Interviewer: The target is a putative pterin-4-alpha-carbinolamine dehydratase from Sphingomonadales.

Target sequence: MVERLSELDRDEALDGLTEWDWDESRDAISRRFVFADFNEAFGFMTRVALLAEKADHHPEWSNVWNRVDIVLTTHDAGGLSARDIDMAEAIDALVG

Starting nanobody, numbered sequentially along the chain: EVQLVESGGGLVQAGGSLRLSCVASGITVSQHAMAWYRQPPGNERDWVATIGLFTTKYADSVKGRFTVSRDNAKNTLYLQMNSLEPEDTATYYCWDMQNDIWGQGTLVTVSS

Structure prediction before any mutation:
């Protein structure tokens, strides 16, 4: 069972996720990725899909041409959980 | 915050070469899709080249003559321009596609 992060734990985790924006109303984080073209964007999405499958934790996301928008939150925790933080870190590693 | 500064432009004879630099601060160039555009006098900006995480693409008009590259240690994007033609005369801009930030440009004039 995964729990919603406390305010203190959330703030600490977000200090390490400087490229992700926190949406207080949803208690979710989001990041926009812009690639050279659709081939790069789709390749990135494929890698994120494999990460999501392995973690059994899937993002809300969309793609338009070379742009991928990703939103992470944990529905059954009612907000941001450690699973979202771990996923955000894994996704960041794909582009860095 | 994010800043891109182009340099290396100037006057060059047709057939000559120049290397343009785009020095970045506030970002890590290796992590962003970046592009070169150029604006000929009195015209709109035209795409020149794009360098992504894994791919590099060029406009047909510059293929084989121009090469885009990065130097991660200097956080710098380069455009090597060879076999320059008068039609290459333009102000050249680098673009951080991730943040939608443009540099101020560097003027290249190719004389016949």
């Amino acid at each position: 069972m995964v729990e919603r992060l406390s305010e203190l734990d959330r703030d600490e985790a977000l200090d390490g996720l400087t490229e992700w924006d926190w949406d207080e109303s949803r208690d979710a984080i989001s990041r926009r990725f812009v690639f050279a073209d659709f081939n790069e964007a789709f390749g990135f999405m494929t890698r994120v899909a494999l990460l999501a499958e392995k973690a059994d934790h899937h993002p809300e996301w969309s793609n338009v041409w070379n742009r991928v928008d990703i939103v992470l939150t944990t529905h059954d925790a009612g907000g941001l959980s450690a699973r979202d933080i771990d996923m955000a870190e894994a996704i960041d590693a794909l582009v860095g | 915050e994010v800043q891109l500064v182009e340099s290396g432009g100037g006057l060059v004879q047709a057939g000559g070469s120049l290397r343009l630099s785009c020095v970045a601060s506030g970002i890590t160039v290796s992590q962003h899709a970046m592009a070169w555009y150029r604006q000929p006098p009195g015209n709109e900006r035209d795409w020149v080249a794009t360098i992504g995480l894994f791919t590099t693409k060029y406009a047909d008009s510059v293929k084989g003559r121009f090469t885009v590259s990065r130097d991660n240690a200097k956080n710098t994007l380069y455009l090597q321009m060879n076999s320059l033609e008068p039609e290459d005369t333009a102000t050249y801009y680098c673009w951080d596609m991730q943040n939608d930030i443009w540099g101020q440009g560097t003027l290249v004039t190719v004389s016949s």

All structures and binding outcomes here are computed predictions, not measurements.

The first round is T55I/K57L, in the binder's CDR2. Thr55 hydrogen-bonds to target Glu40, and Lys57 forms a salt bridge with target Asp37. How does binding change?

Designer: Predicted binding erodes sharply, and no reliable pose emerges. Both replacements put hydrocarbon beside a target carboxylate, probably leaving those charges without their polar partners. The starting design remains the parent.

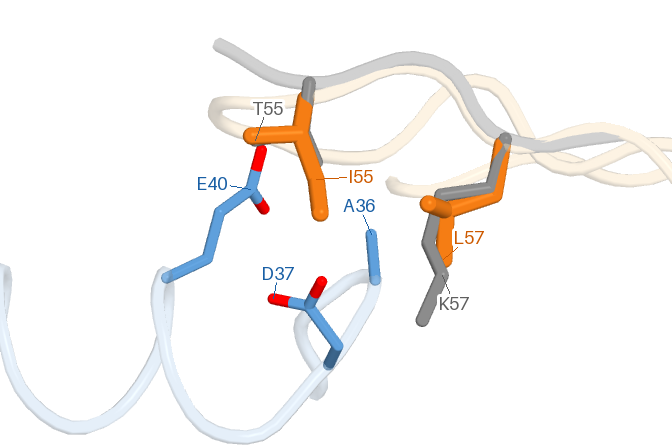
T55I/K57L laid onto the parent's pose near target Ala36, Asp37 and Glu40, with old side chains gray, new ones orange and target residues blue. Each close-up shows one of several predicted models, with close polar atoms joined by dashes; the discussion ignores those that don't recur across predictions.

Interviewer: Next is H32Y/L53Y. His32, in CDR1, has no steady contact. Leu53, in CDR2, rests against target Phe35 and Val95, its backbone bonded to Glu40. Could this boost binding?

Designer: Yes, it likely does, and this becomes the parent. Tyr32 gains a hydrogen bond to target Glu19, while Tyr53 keeps the leucine's contacts. Tyrosine's longer reach at 32 is a plausible reason, though either replacement could contribute.

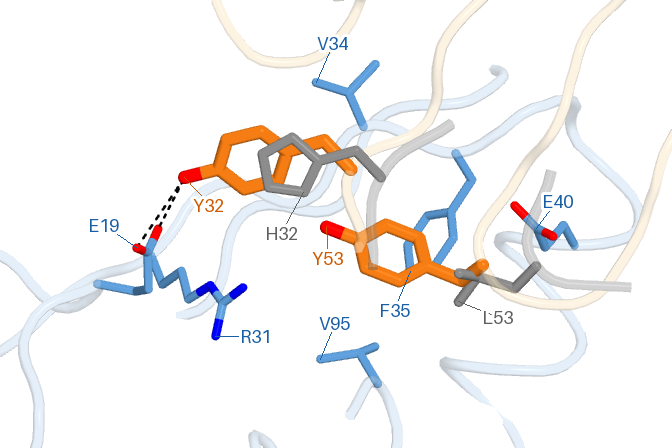
H32Y/L53Y with target Glu19, Phe35, Glu40 and Val95.

Interviewer: Now V29I/G52D. Val29 makes no lasting contact, and Gly52 only grazes target Ala36 and Glu40. Gain, loss or wash?

Designer: A predicted loss. Ile29 stays uninvolved. Asp52 meets target Phe35 and bonds to the backbone of Ala36, but brings its negative charge close to Glu40. Despite some new packing elsewhere, binder residues 53 and 54 lose their backbone bonds to Glu40, and Ala33 leaves Phe35. Repulsion may be unsettling the loop.

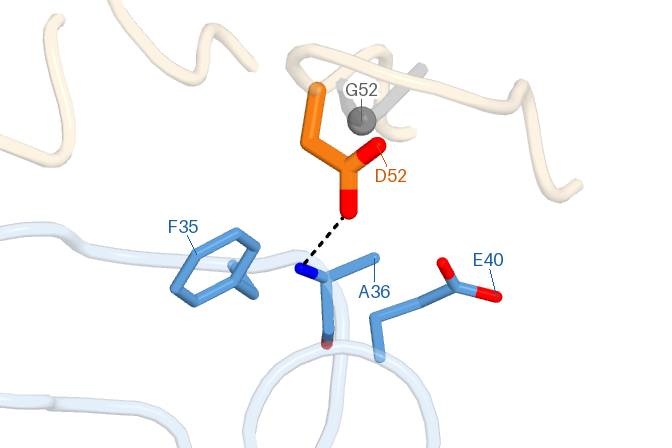
G52D with target Phe35, Ala36 and Glu40.

Interviewer: In CDR1, Thr28 has no steady partner, and Ala33 sits against target Phe35. Is T28S/A33Y an improvement on the parent?

Designer: No, the prediction is a large step backward, with no dependable pose. I suspect a tyrosine ring cannot fit where alanine's methyl group meets the target, though the serine's part can't be separated out.

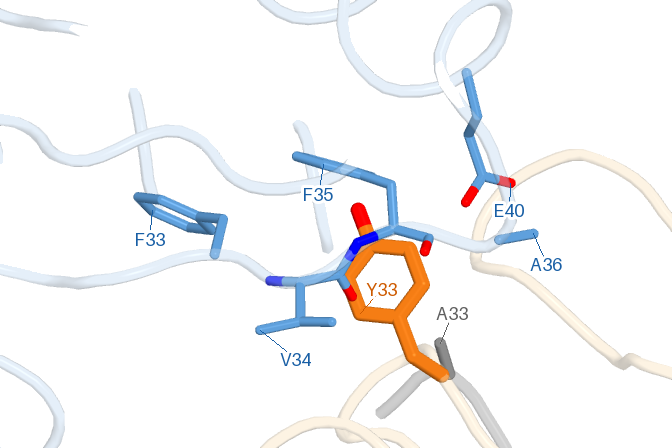
A33Y laid onto the parent's pose beside target Val34, Phe35 and Ala36.

Interviewer: T28H/A33L changes the same pair, the unengaged threonine and the alanine on target Phe35. What happens to binding?

Designer: It is predicted to fall steeply, again without a convincing pose. Leucine is chemically suited to an aromatic neighbor, so if position 33 is responsible, the trouble is probably size.

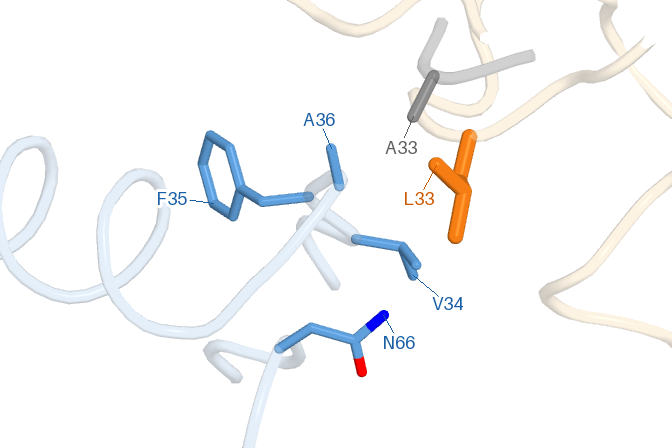
A33L with target Val34, Phe35, Ala36 and Asn66.

Interviewer: Take V29T/F54P. Val29 has no steady contact. Phe54 lies against target Glu40 and Leu94 and bonds to Glu40 through its backbone. Could that strengthen binding?

Designer: No, it likely weakens it greatly, and the model finds no trustworthy arrangement. Proline lacks the amide hydrogen needed to donate that backbone bond. It also removes the aromatic ring and constrains the loop, making it the likelier cause.

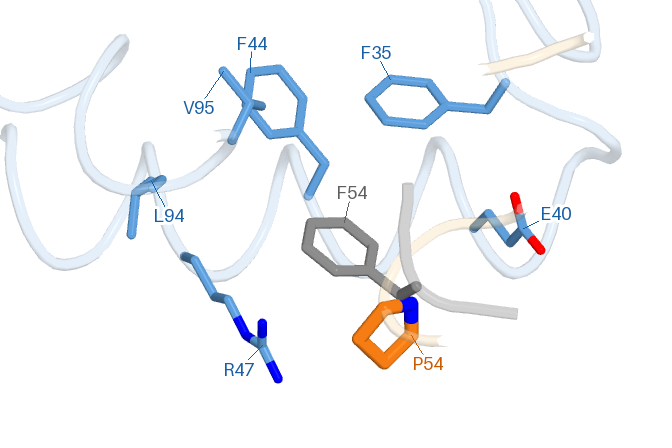
F54P with target Glu40, Phe44 and Leu94.

Interviewer: Y32H/A33M replaces the tyrosine bonded to target Glu19 and the alanine touching Phe35. Gain, loss or wash?

Designer: A heavy predicted loss, with the pose unresolved. Restoring histidine presumably gives up the Glu19 bond, but the starting design docked with histidine there. That points toward Met33, another enlargement in an apparently tight space.

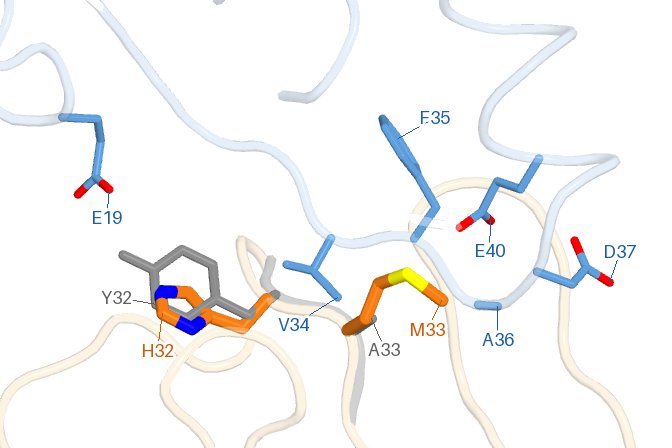
Y32H/A33M laid onto the parent's pose near target Glu19, Val34 and Phe35.

Interviewer: Then G52L/K57P. Gly52 brushes target Ala36 and Glu40, while Lys57 lies along Asp37 and pairs with its charge. Does this beat the parent?

Designer: No, it is predicted to be far worse, and no binding mode is clear. Leucine may crowd the target, while proline cannot make the salt bridge and may distort the backbone. Either could be enough.

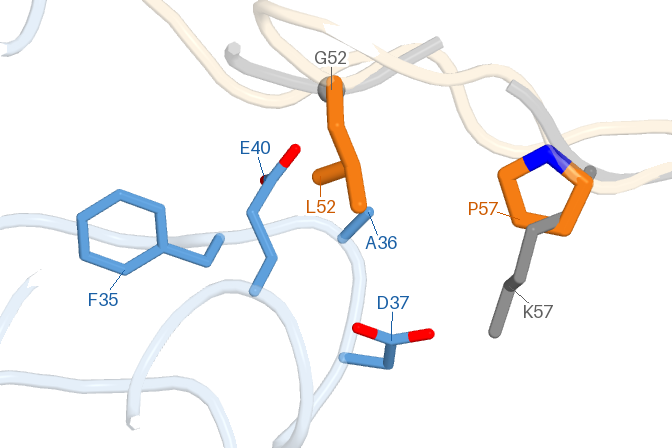
G52L/K57P laid onto the parent's pose near target Ala36, Asp37 and Glu40.

Interviewer: What does S30G/F54W do? Ser30 has no regular partner, and Phe54 touches target Glu40 and Leu94, with that backbone bond to Glu40.

Designer: It boosts predicted binding, and both replacements carry forward. Gly30 makes no steady contact either. Trp54 keeps the backbone bond and spreads across target Phe35, Glu40, Phe44 and Val95. The larger ring probably helps by covering more of this largely hydrophobic patch.

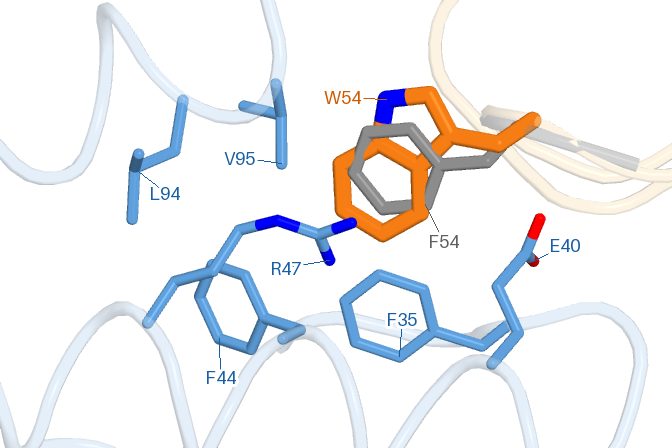
F54W with target Phe35, Glu40, Phe44 and Val95.

Interviewer: Now T28P/Y53I/Q98L. Thr28 is unengaged, Tyr53 contacts target Phe35 and Val95 with its backbone bonded to Glu40, and Gln98, in CDR3, leans on Val34. Could these improve binding?

Designer: Yes, the predicted gain is large, making this the parent. Pro28 settles against target Glu19, Ile53 keeps the tyrosine's contacts, and Leu98 covers both Arg32 and Val34 of the target. Binder Gln31 now bonds to target Arg31 and touches Val95, and binder Tyr32 packs against Glu19. Trp54 gives up Phe35 and Val95, and Lys57 keeps only its salt bridge to Asp37. Proline may stiffen CDR1 while the compact isoleucine lets it sit closer, but the credit can't be divided.

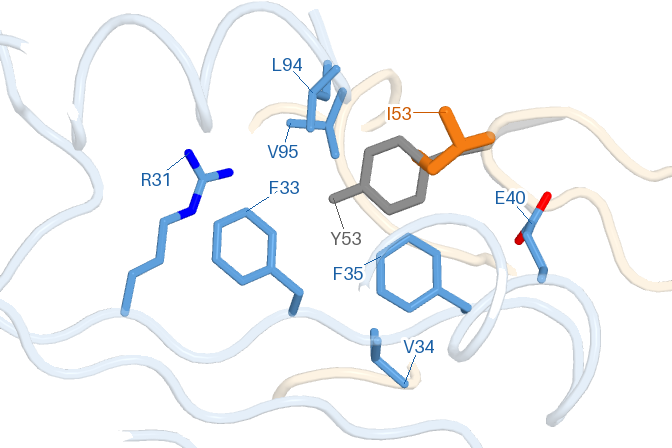
Y53I with target Arg31, Phe35, Glu40 and Val95.

Interviewer: Consider Y32R/I53V/L98I. Binder Tyr32 now bonds to target Glu19 and Arg31 and lies against Glu19, Phe33 and Val34. Ile53 touches target Phe35, Val95 and Glu40, and Leu98 target Arg32 and Val34. Gain, loss or wash?

Designer: A large predicted loss. Val53 and Ile98 keep the same partners, and Trp54 regains Phe35. The new binder arginine forms a salt bridge with Glu19 but loses the tyrosine's other contacts. A charge pair seems a poor trade for a ring that both packs and bonds, although the other replacements may also fit less snugly.

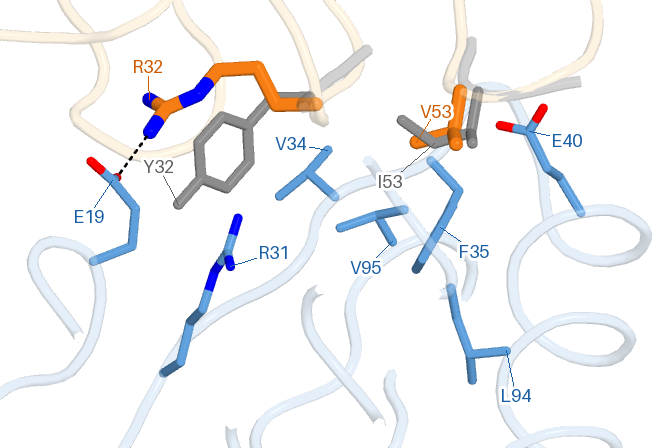
Y32R/I53V with target Glu19, Arg31, Phe35 and Val95.

Interviewer: Y32D/W54N replaces that same tyrosine, along with Trp54, which now covers target Glu40, Phe44 and Arg47. Is it an improvement?

Designer: No, a major step backward in the prediction. Asp32 only skims target Val34, and Asn54 retains just the backbone bond to Glu40. Short polar side chains probably cannot fill the space of either ring, and aspartate is a poor match for the acidic Glu19.

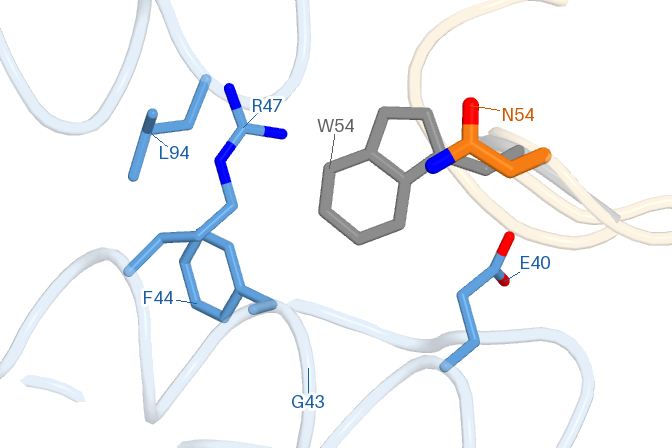
W54N with target Glu40, Phe44 and Arg47.

Interviewer: How does I53L/W54F affect binding? Ile53 sits on target Phe35 and Val95, Trp54 on Glu40, Phe44 and Arg47.

Designer: It erodes predicted binding. Leu53 keeps its partners, both backbone bonds to Glu40 survive, and Lys57 adds packing against Asp37. But Phe54 reaches only Glu40, so losing Phe44 and Arg47 is the most visible explanation.

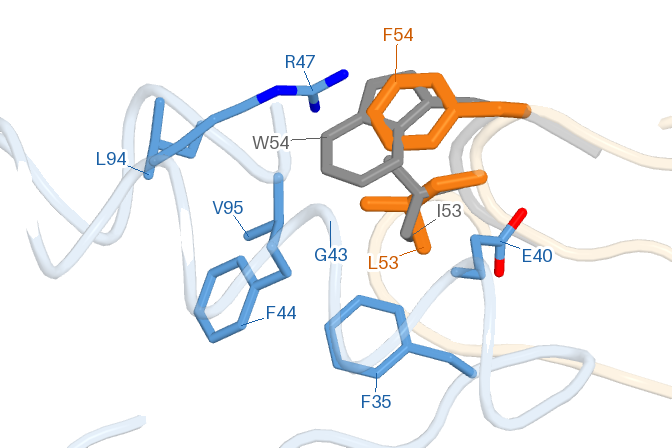
I53L/W54F with target Phe35, Glu40, Phe44, Arg47 and Val95.

Interviewer: In Y32N/T50Y, the tyrosine bridges target Glu19 and Arg31, and Thr50, in CDR2, touches target Ala36. Could binding rise?

Designer: No, it likely drops a long way, and no credible pose forms. Asparagine is probably too short to span the tyrosine's partners, and a ring at 50 may crowd Ala36.

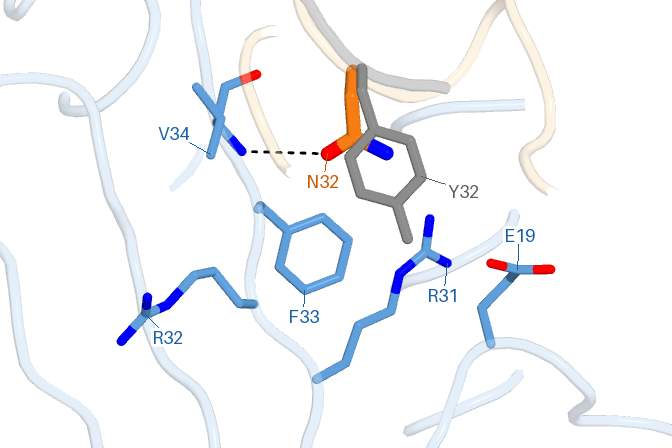
Y32N with target Glu19, Arg31, Phe33 and Val34.

Interviewer: Y32F/L98I removes the hydroxyl from the tyrosine bonded to target Glu19 and Arg31, and reshapes the leucine on target Arg32 and Val34. Gain, loss or wash?

Designer: A large loss, as modelled. Phe32 makes only a glancing contact with Val34. Ile98 keeps its partners, but binder Gln31 leaves Val95 and Met97 leaves Val34. The hydroxyl may be what anchors the ring in place. However, both variants containing Ile98 fare badly, so it could share the blame.

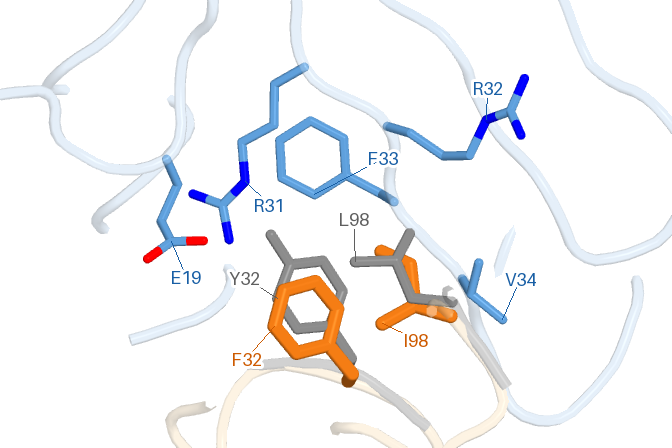
Y32F/L98I with target Glu19, Arg31, Arg32 and Val34.

Interviewer: Next, A33E/I53G. Ala33 touches target Phe35 and now makes a backbone-to-backbone bond with Val34. Ile53 packs against Phe35 and Val95. Better than the parent?

Designer: No, it is predicted to be much worse, with no settled pose. Glutamate would push bulk and charge against Phe35, while glycine strips away the hydrophobic side chain covering that same residue. Both plausibly hurt.

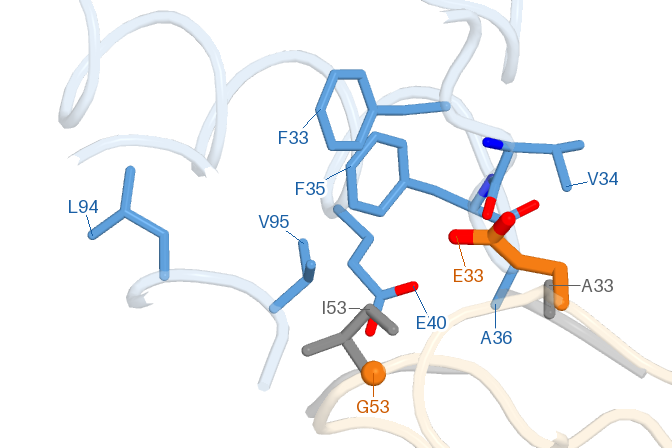
A33E/I53G laid onto the parent's pose near target Val34, Phe35 and Val95.

Interviewer: And the effect of Y32L/G52S? Tyr32 bonds to target Glu19 and Arg31, and Gly52 lightly contacts Ala36 and Glu40.

Designer: Predicted binding erodes severely, leaving the pose uncertain. Leucine cannot supply the tyrosine's hydrogen bonds. Serine might disturb CDR2, though the larger aspartate still allowed docking in an earlier parent, so crowding alone is a weak explanation.

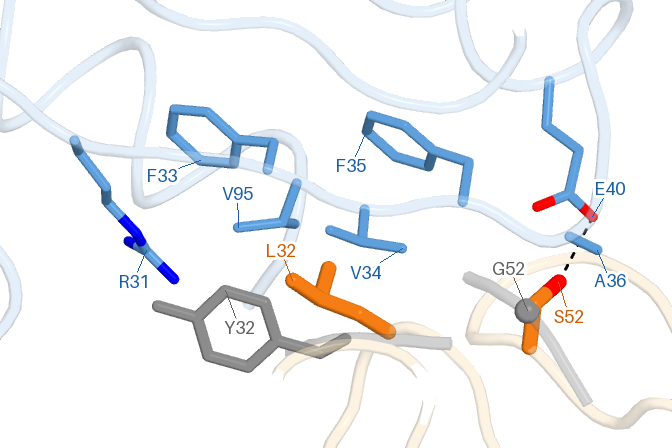
Y32L/G52S with target Arg31, Val34, Ala36 and Glu40.

Interviewer: Take P28R/W54F. Pro28 rests on target Glu19, and Trp54 on Glu40, Phe44 and Arg47. Could this boost binding?

Designer: No, it likely reduces it. Arg28 forms a salt bridge with Glu19, but Phe54 again misses Phe44 and Arg47. Binder Gln31 also loses Val95, and Tyr32 loses Val34. The added charge pair apparently doesn't make up for the lost packing.

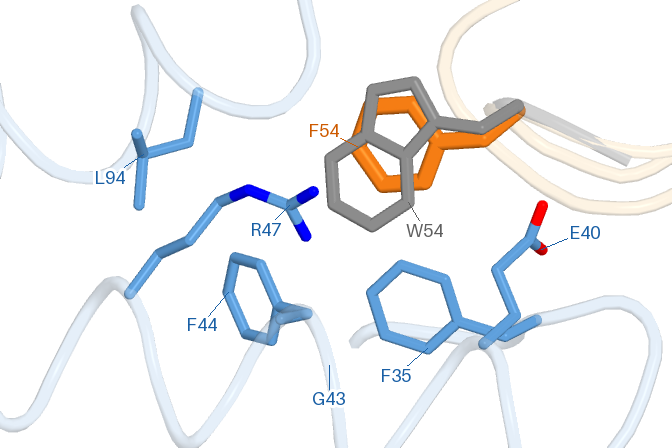
W54F with target Glu40, Phe44 and Arg47.

Interviewer: Which design comes out best overall?

Designer: The parent from round ten, carrying T28P/S30G/H32Y/L53I/F54W/Q98L. It is predicted to bind far better than the starting design, and its interface is modelled with confidence.

Final sequence: EVQLVESGGGLVQAGGSLRLSCVASGIPVGQYAMAWYRQPPGNERDWVATIGIWTTKYADSVKGRFTVSRDNAKNTLYLQMNSLEPEDTATYYCWDMLNDIWGQGTLVTVSS

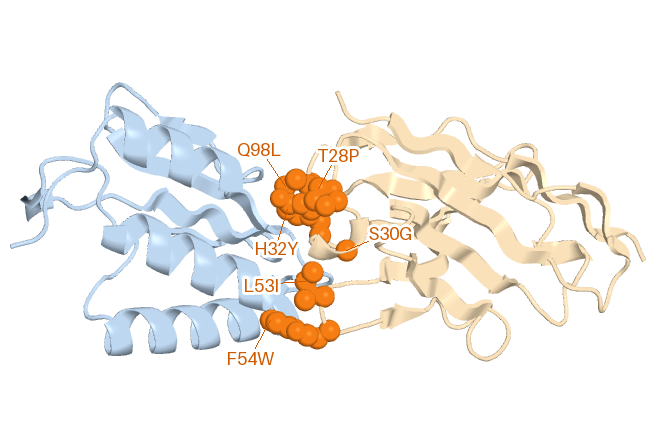
The final complex, with the target pale blue, the binder pale orange and side chains that differ from the start as orange spheres.

Interviewer: So what does this target want from a binder?

Designer: In CDR1, the predictions favor tyrosine at 32, with hydrogen bonds to target Glu19 and Arg31 and a ring against Phe33 and Val34. Binder Pro28 and Gln31 add contacts alongside it. Position 33 is best left as alanine, close to target Phe35 and bonded to the backbone of Val34.

In CDR2, they favor glycine at 52, a hydrophobic side chain such as isoleucine at 53 against target Phe35 and Val95, and tryptophan at 54 reaching Phe44 and Arg47. The backbone of binder residues 53 to 55 holds target Glu40, helped by the Thr55 side chain, while Lys57 pairs with Asp37 and Thr50 touches Ala36. In CDR3, Met97 and Leu98 cover target Val34, with the leucine also reaching Arg32.

The predictions argue against bulk at 33, negative charge at 52, proline or a smaller side chain at 54, hydrophobic replacements at 55 and 57, and giving up Tyr32, even for a salt bridge. Because the replacements come in groups, each of these preferences is an inference.